User: What surface of the target does this nanobody cover?

Model: It covers a patch of loops, with a strand and helices alongside, on a ubiquitin-like protease family domain-containing protein from Saponaria officinalis. Every structure here, and every gain, loss or tie, is a computed estimate rather than a measurement.

User: These are the starting sequences, numbered sequentially rather than by an antibody scheme.

Target: MFRYEWLNISILQGWGSFLYHYGATLEVNGMVGYLCPERLSSYLHDARAMQKYVADALKIHENKRYVMGAFFENNHWMLVVFCLEDYYACILDSLQAEKKEMKIIEELKLSWILNCVQCGKRHLTRKNELECKIIKCPQQPRSYECGYYVMKWMYDITVNYSKRKDSLENCVSGSNMTAQDMDQARELCSKFCKDNLQCG

Nanobody: QVQLVESGGGLVQPRGSLRLSCAASGFTFSIPVNSWYRQAPGKEREMVSTIRRFTGRTNYSDSVKGRFTISRDNAKNTVYLHMNSLKPEDTAVYYCNASLRSNSPWGQGTQVTVSS

Each round mutates the template, meaning the best design so far. What does F54A in CDR2 do?

Model: The modelled interaction gets much weaker. The binder's Phe54 rests against the target's Met31, Lys64, Arg65 and Glu85, and its backbone hydrogen-bonds to Glu85. With alanine, no reliable pose emerges, probably because a methyl group cannot fill the ring's space. The template is unchanged.

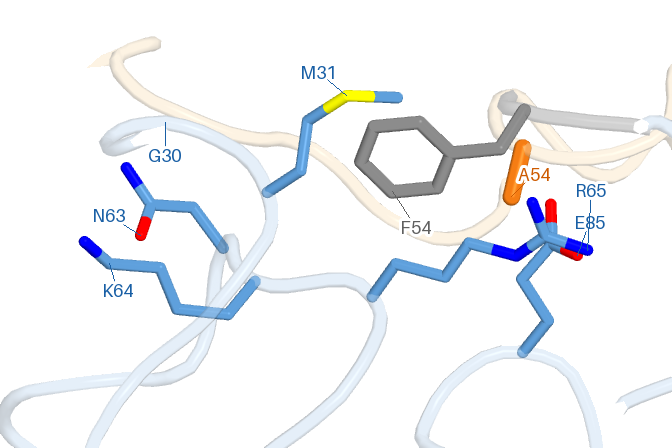
F54A overlaid on the earlier pose near the target's Met31, Lys64, Arg65 and Glu85, with the old side chain gray, the new one orange and target residues blue. In every panel, a dashed line is a polar contact in that particular model; a bond that most other predictions lack is treated as absent in the text.

User: What about P32R in CDR1, with S99E, L100S and N103S in CDR3?

Model: That is a large predicted loss, and it is dropped. In the template, Pro32 sits against the target's Asn63 and Glu85, and Leu100 against its Tyr87, while Ser99 and Asn103 only graze the surface. The variant cannot be placed with confidence, and no single mutation can be blamed.

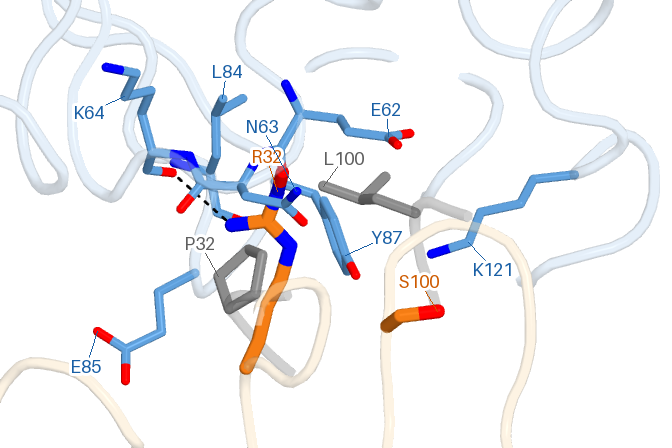
P32R and L100S near the target's Asn63, Glu85 and Tyr87.

User: And F27W in CDR1?

Model: It is inferior by the score, so the template stays. The binder's Phe27 only brushes the target's Glu62, yet tryptophan leaves the pose uncertain. So faint a contact does not explain the loss.

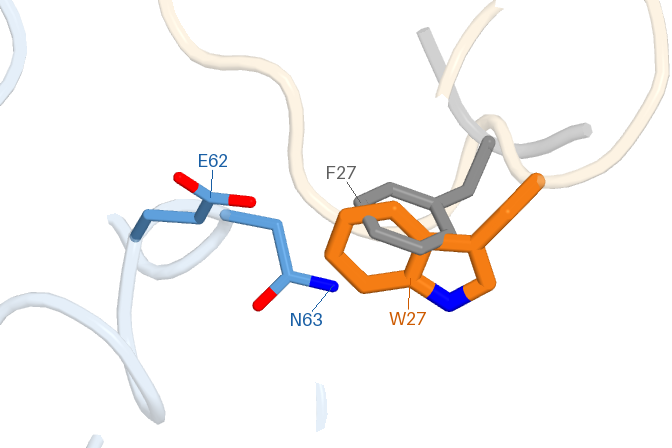
F27W overlaid on the earlier pose near the target's Glu62 and Asn63.

User: Suppose I31F, R52L, L100I and R101F come together, across all three CDRs?

Model: The modelled interface deteriorates sharply, with no dependable pose, and the set is discarded. The binder's Arg52 had a salt bridge to the target's Asp86 and a hydrogen bond to its Glu85 backbone, which a leucine side chain cannot supply. That may contribute, but the substitutions at Leu100 and the lightly touching Ile31 and Arg101 could matter too.

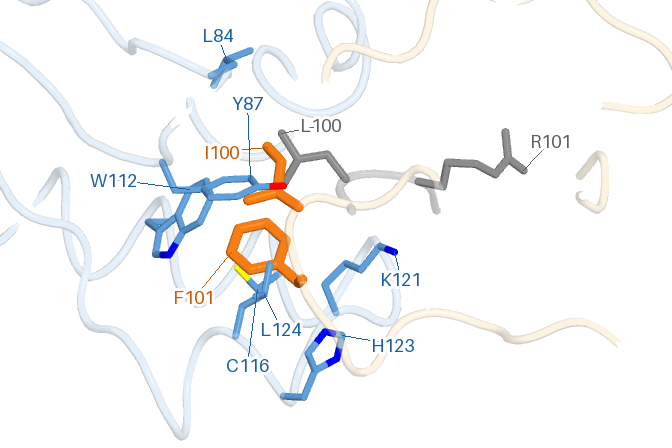
R101F and L100I overlaid on the earlier pose near the target's Tyr87, Trp112 and Cys116.

User: How does I31P in CDR1 fare?

Model: It brings a predicted gain and becomes the template. Proline, like isoleucine, just skims the target's Asn63. The new contacts are in CDR2, where Arg53 hydrogen-bonds to the target's Asn63 backbone and Thr55 settles against its Glu85. Proline restricts the backbone, so it may help by shaping the loop.

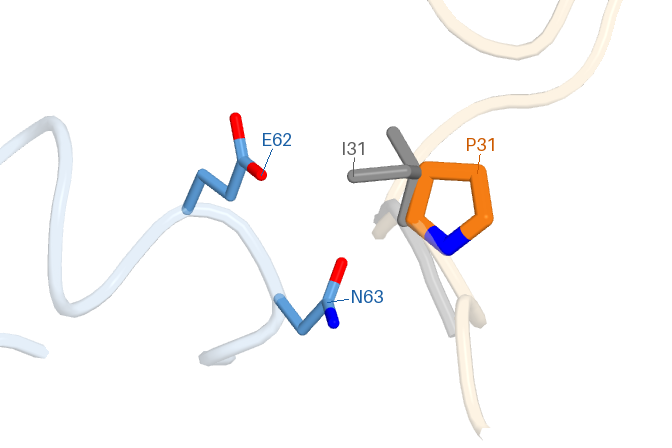
I31P near the target's Glu62 and Asn63.

User: What does P32R do by itself on this template?

Model: The modelled interaction gets far weaker, and the mutation is not kept. The binder's Pro32 fits against the target's Asn63, Leu84 and Glu85, whereas arginine yields no trustworthy pose. A long, flexible side chain apparently cannot replace that compact ring in these surroundings.

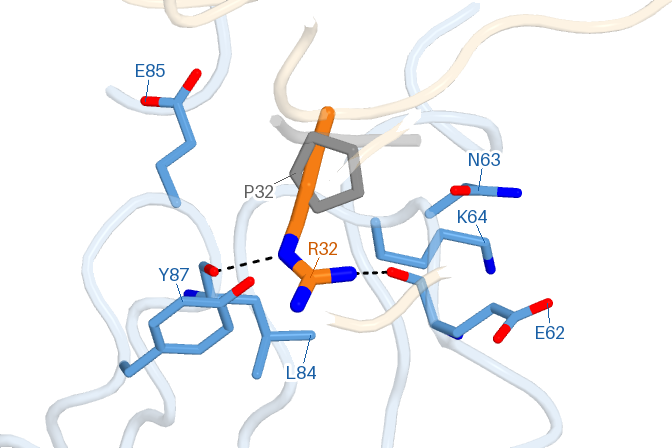
P32R near the target's Asn63, Leu84 and Glu85.

User: What about F29L and S30I in CDR1, plus L100Y and N103T?

Model: That variant is far inferior by the score and is set aside. The binder's Tyr100 does pack against the target's Glu62, Leu84 and Tyr87, but Leu29 loses the Glu62 contact that phenylalanine had. Position 30 stays marginal and 103 loses its faint contacts. The CDR2 contacts gained with Pro31 also vanish, as does a Thr55 hydrogen bond, so extra packing in one place may be outweighed elsewhere.

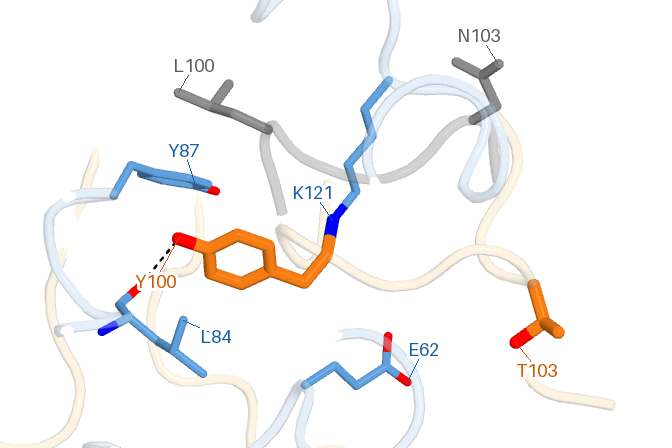
L100Y and N103T near the target's Glu62, Leu84 and Tyr87, with the old binder overlaid on the new pose.

User: And F29S alone?

Model: A large predicted loss follows, leaving the template as it is. The binder's Phe29 leans on the target's Glu62, and with serine the pose is unresolved. In this background, the ring may help seat CDR1.

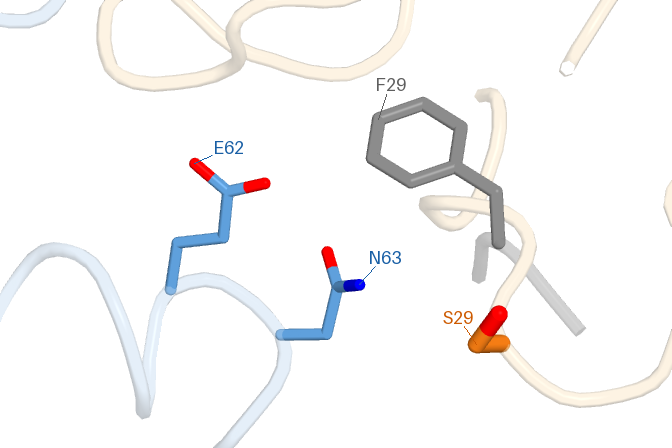
F29S near the target's Glu62 and Asn63.

User: How about F29V, T55N, S99G and N103D?

Model: The modelled interface deteriorates badly, so none is retained. The mutations replace the binder's Phe29 ring and its Thr55, which packs against and hydrogen-bonds to the target's Glu85, along with two peripheral CDR3 residues. There is no credible pose, and their effects cannot be separated.

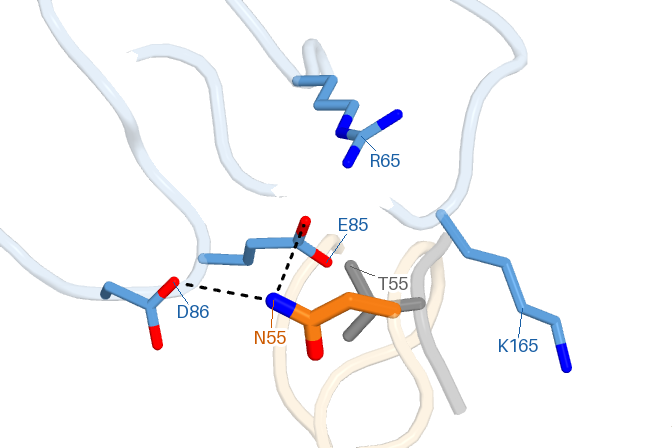
T55N near the target's Arg65, Glu85 and Asp86.

User: What does L100N in CDR3 do?

Model: The score is essentially level, so the template keeps leucine. Leu100 only grazes the target's Tyr87, while asparagine meets its Glu62 and hydrogen-bonds to its Asn63. The binder shifts, and its Ser102 gains hydrogen bonds to that Glu62. However, its Pro32, Val33 and Arg53 each give up a contact, and the trade seems to cancel out.

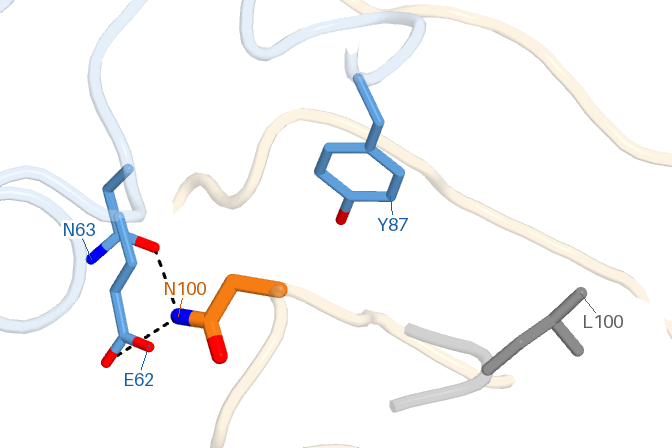
L100N near the target's Glu62, Asn63 and Tyr87, with the old binder overlaid on the new pose.

User: What if F29S, P32R, R52K and L100N are combined?

Model: The modelled interaction gets much stronger, and this becomes the template. In a shifted pose, the binder's Ser29 hydrogen-bonds to the target's Asn63. Its Arg32 lies along the target's Glu85 and Tyr87, hydrogen-bonding to the backbone of the first and to the second. Lys52 keeps the salt bridge to the target's Asp86 but loses arginine's bond to the Glu85 backbone. Asn100 makes only light contact, Ser102 again bonds to the target's Glu62, and Val33 and Arg53 lose contacts with its Glu85.

F29S and P32R were each heavy predicted losses alone, so their value depends on context. The shift may give them new partners, but no one mutation can take the credit.

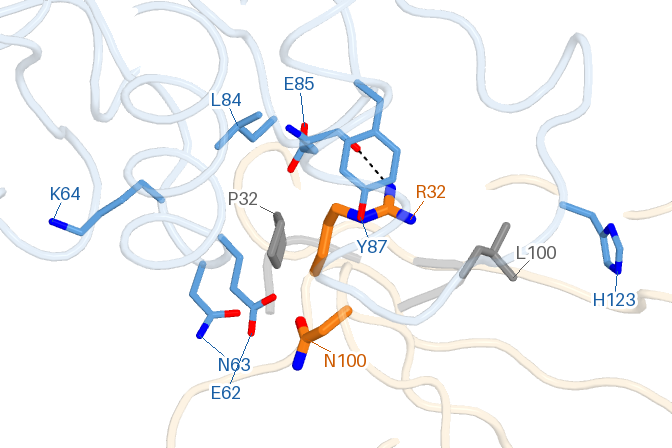
P32R and L100N near the target's Asn63, Glu85 and Tyr87.

User: From there, what does S102Y in CDR3 do?

Model: It gives a predicted loss and is not adopted. Tyrosine trades serine's hydrogen bonds to the target's Glu62 for packing on its Lys59, Glu62 and Cys119. Next door, the binder's Arg101 loses its packing on the target's Glu62 and Cys116, suggesting that bulk here disturbs the loop.

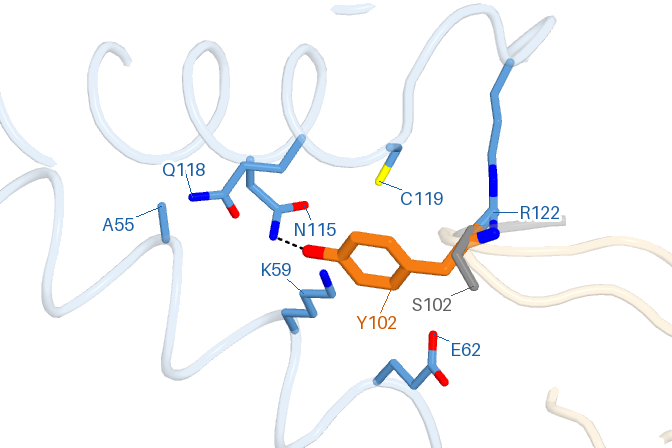
S102Y near the target's Lys59, Glu62 and Cys119.

User: And S102K?

Model: The modelled interface deteriorates greatly, so serine stays. Lysine could in principle pair with the target's Glu62, but it hardly reaches that residue, Lys59 or Cys119. The same serine bonds and Arg101 contacts disappear as with tyrosine, without packing to compensate, which may explain the larger drop.

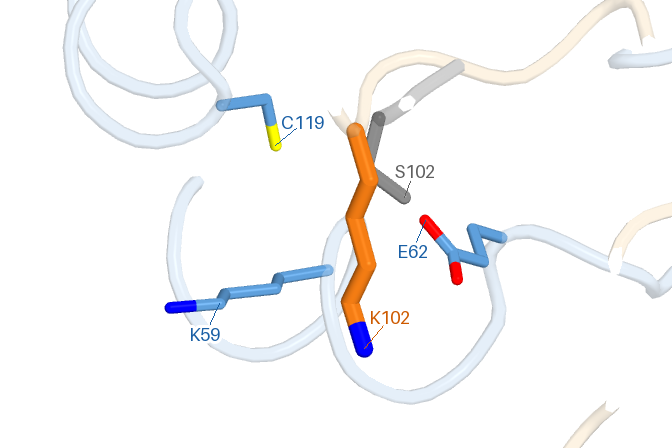
S102K near the target's Lys59, Glu62 and Cys119.

User: What comes of N34M in CDR1?

Model: It is superior by the score and joins the template. Neither asparagine nor methionine touches the target consistently. The binder's Thr28 gains a hydrogen bond to the target's Asn63, while its Ser102 loses the backbone bond to the target's Glu62. The effect looks indirect, and the contacts do not fully explain it.

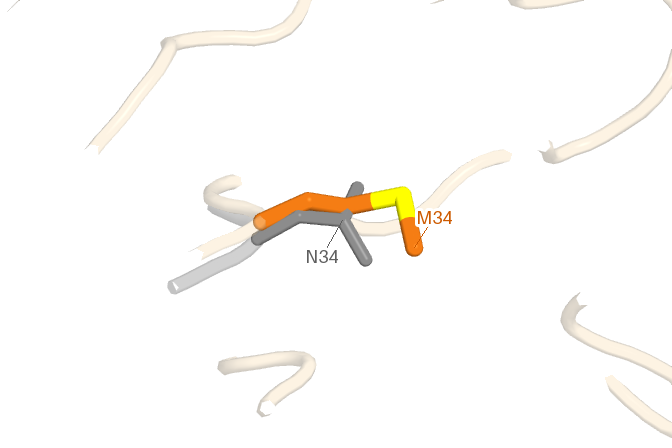
N34M, with no target residue close enough to be drawn.

User: How does F54M compare with that template?

Model: The modelled interaction gets considerably weaker, and phenylalanine is retained. Methionine touches the target's Met31, Asn63 and Glu85, but loses the packing on Lys64 and Arg65 and the backbone bond to Glu85. The binder's Thr28 and Ser29 release the target's Asn63, although Arg53 and Thr55 gain contacts. Taken with alanine, this suggests the site needs a broad, flat ring and that hydrophobicity is not enough.

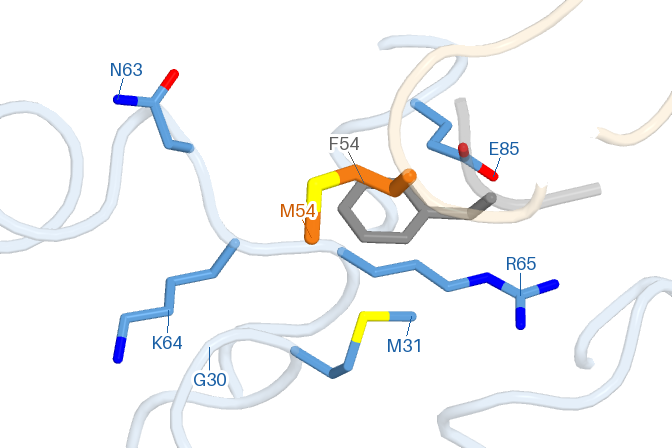
F54M near the target's Met31, Lys64, Arg65 and Glu85.

User: What about R32Y?

Model: The predicted loss is large, so arginine remains. Tyrosine packs against the target's Leu84, Glu85 and Tyr87, but hydrogen-bonds to the Glu62 backbone in place of Glu85 and Tyr87. The binder's Thr28 and Arg53 lose their bonds to the target's Asn63, though Thr28 and Lys52 find new ones. Arginine's reach and multiple donors probably suit this pose better.

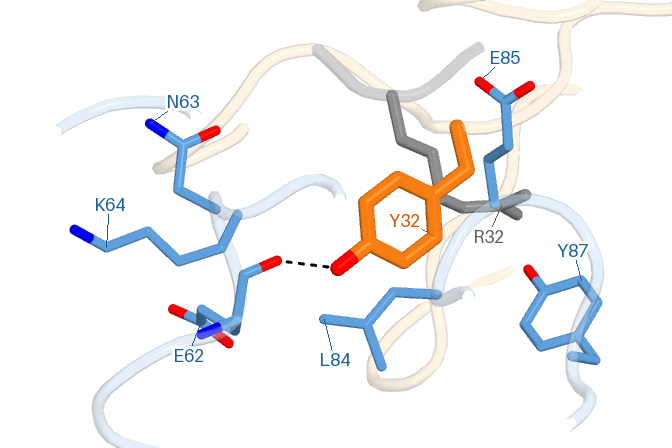
R32Y near the target's Glu62, Glu85 and Tyr87.

User: And S29I, K52R, R101K and S102T together?

Model: By the score, that set is far inferior and is not kept. The binder's Ile29 loses the target's Asn63, and Thr102 lacks serine's bonds to the target's Lys59 and Glu62. Lys101 keeps several of arginine's contacts, but not its packing on the target's Glu62 and Cys119 or its backbone bond to Tyr87. Arg52 preserves the salt bridge, while Arg32 lets go of the target's Glu85. Any of these mutations could contribute.

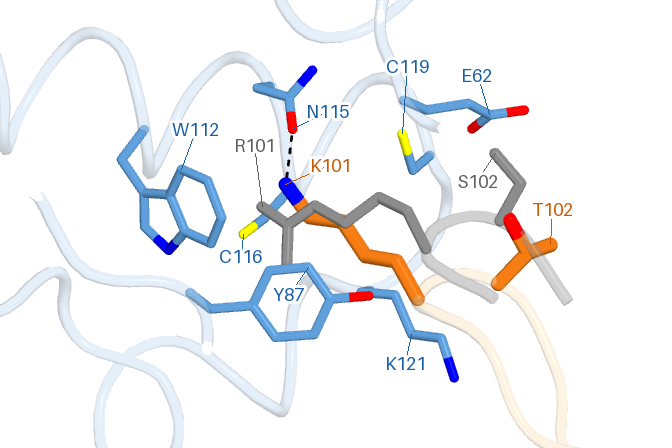
R101K and S102T near the target's Glu62, Tyr87, Trp112 and Cys119.

User: Which design is best overall?

Model: The template from the N34M round, carrying F29S, I31P, P32R, N34M, R52K and L100N. It is far superior to the start by the score, with a confidently predicted interface.

Final nanobody: QVQLVESGGGLVQPRGSLRLSCAASGFTSSPRVMSWYRQAPGKEREMVSTIKRFTGRTNYSDSVKGRFTISRDNAKNTVYLHMNSLKPEDTAVYYCNASNRSNSPWGQGTQVTVSS

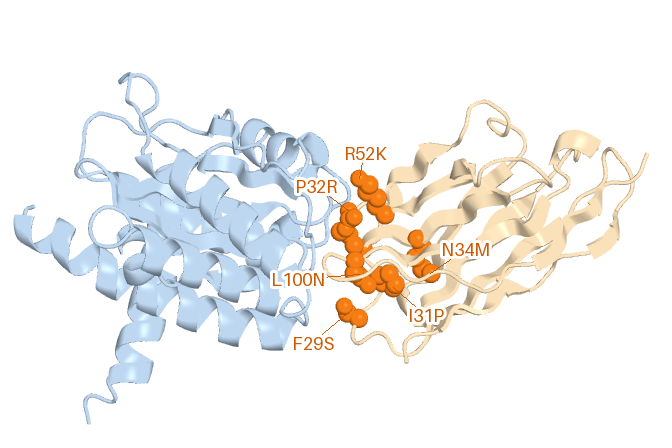
The final complex, with the target pale blue, the binder pale orange and side chains that differ from the start as orange spheres.

User: So what does this target want from a binder?

Model: The predictions favor a binder centered on the target's Glu85, Asp86 and Tyr87 and its loop from Glu62 to Arg65. In CDR2, that means an aromatic Phe54 against the target's Met31, Lys64 and Arg65, Thr55 bonding to its Glu85, and positive side chains at 52 and 57 paired with its Asp86.

In CDR1, the final pose favors small hydroxyl side chains at 28 and 29 for the target's Asn63, and Arg32 spanning its Glu85 and Tyr87. Pro31 and Met34 seem to help indirectly. In CDR3, Arg101 reaches the target's Tyr87 and the helical Trp112, Asn115, Cys116 and Cys119, though it is never tested alone, and a small, polar Ser102 bonds to the target's Lys59 and Glu62.

The predictions argue against losing the ring at 54, bulk at 102, tyrosine at 32, and introducing Ser29 or Arg32 singly, without the mutations that accompany them.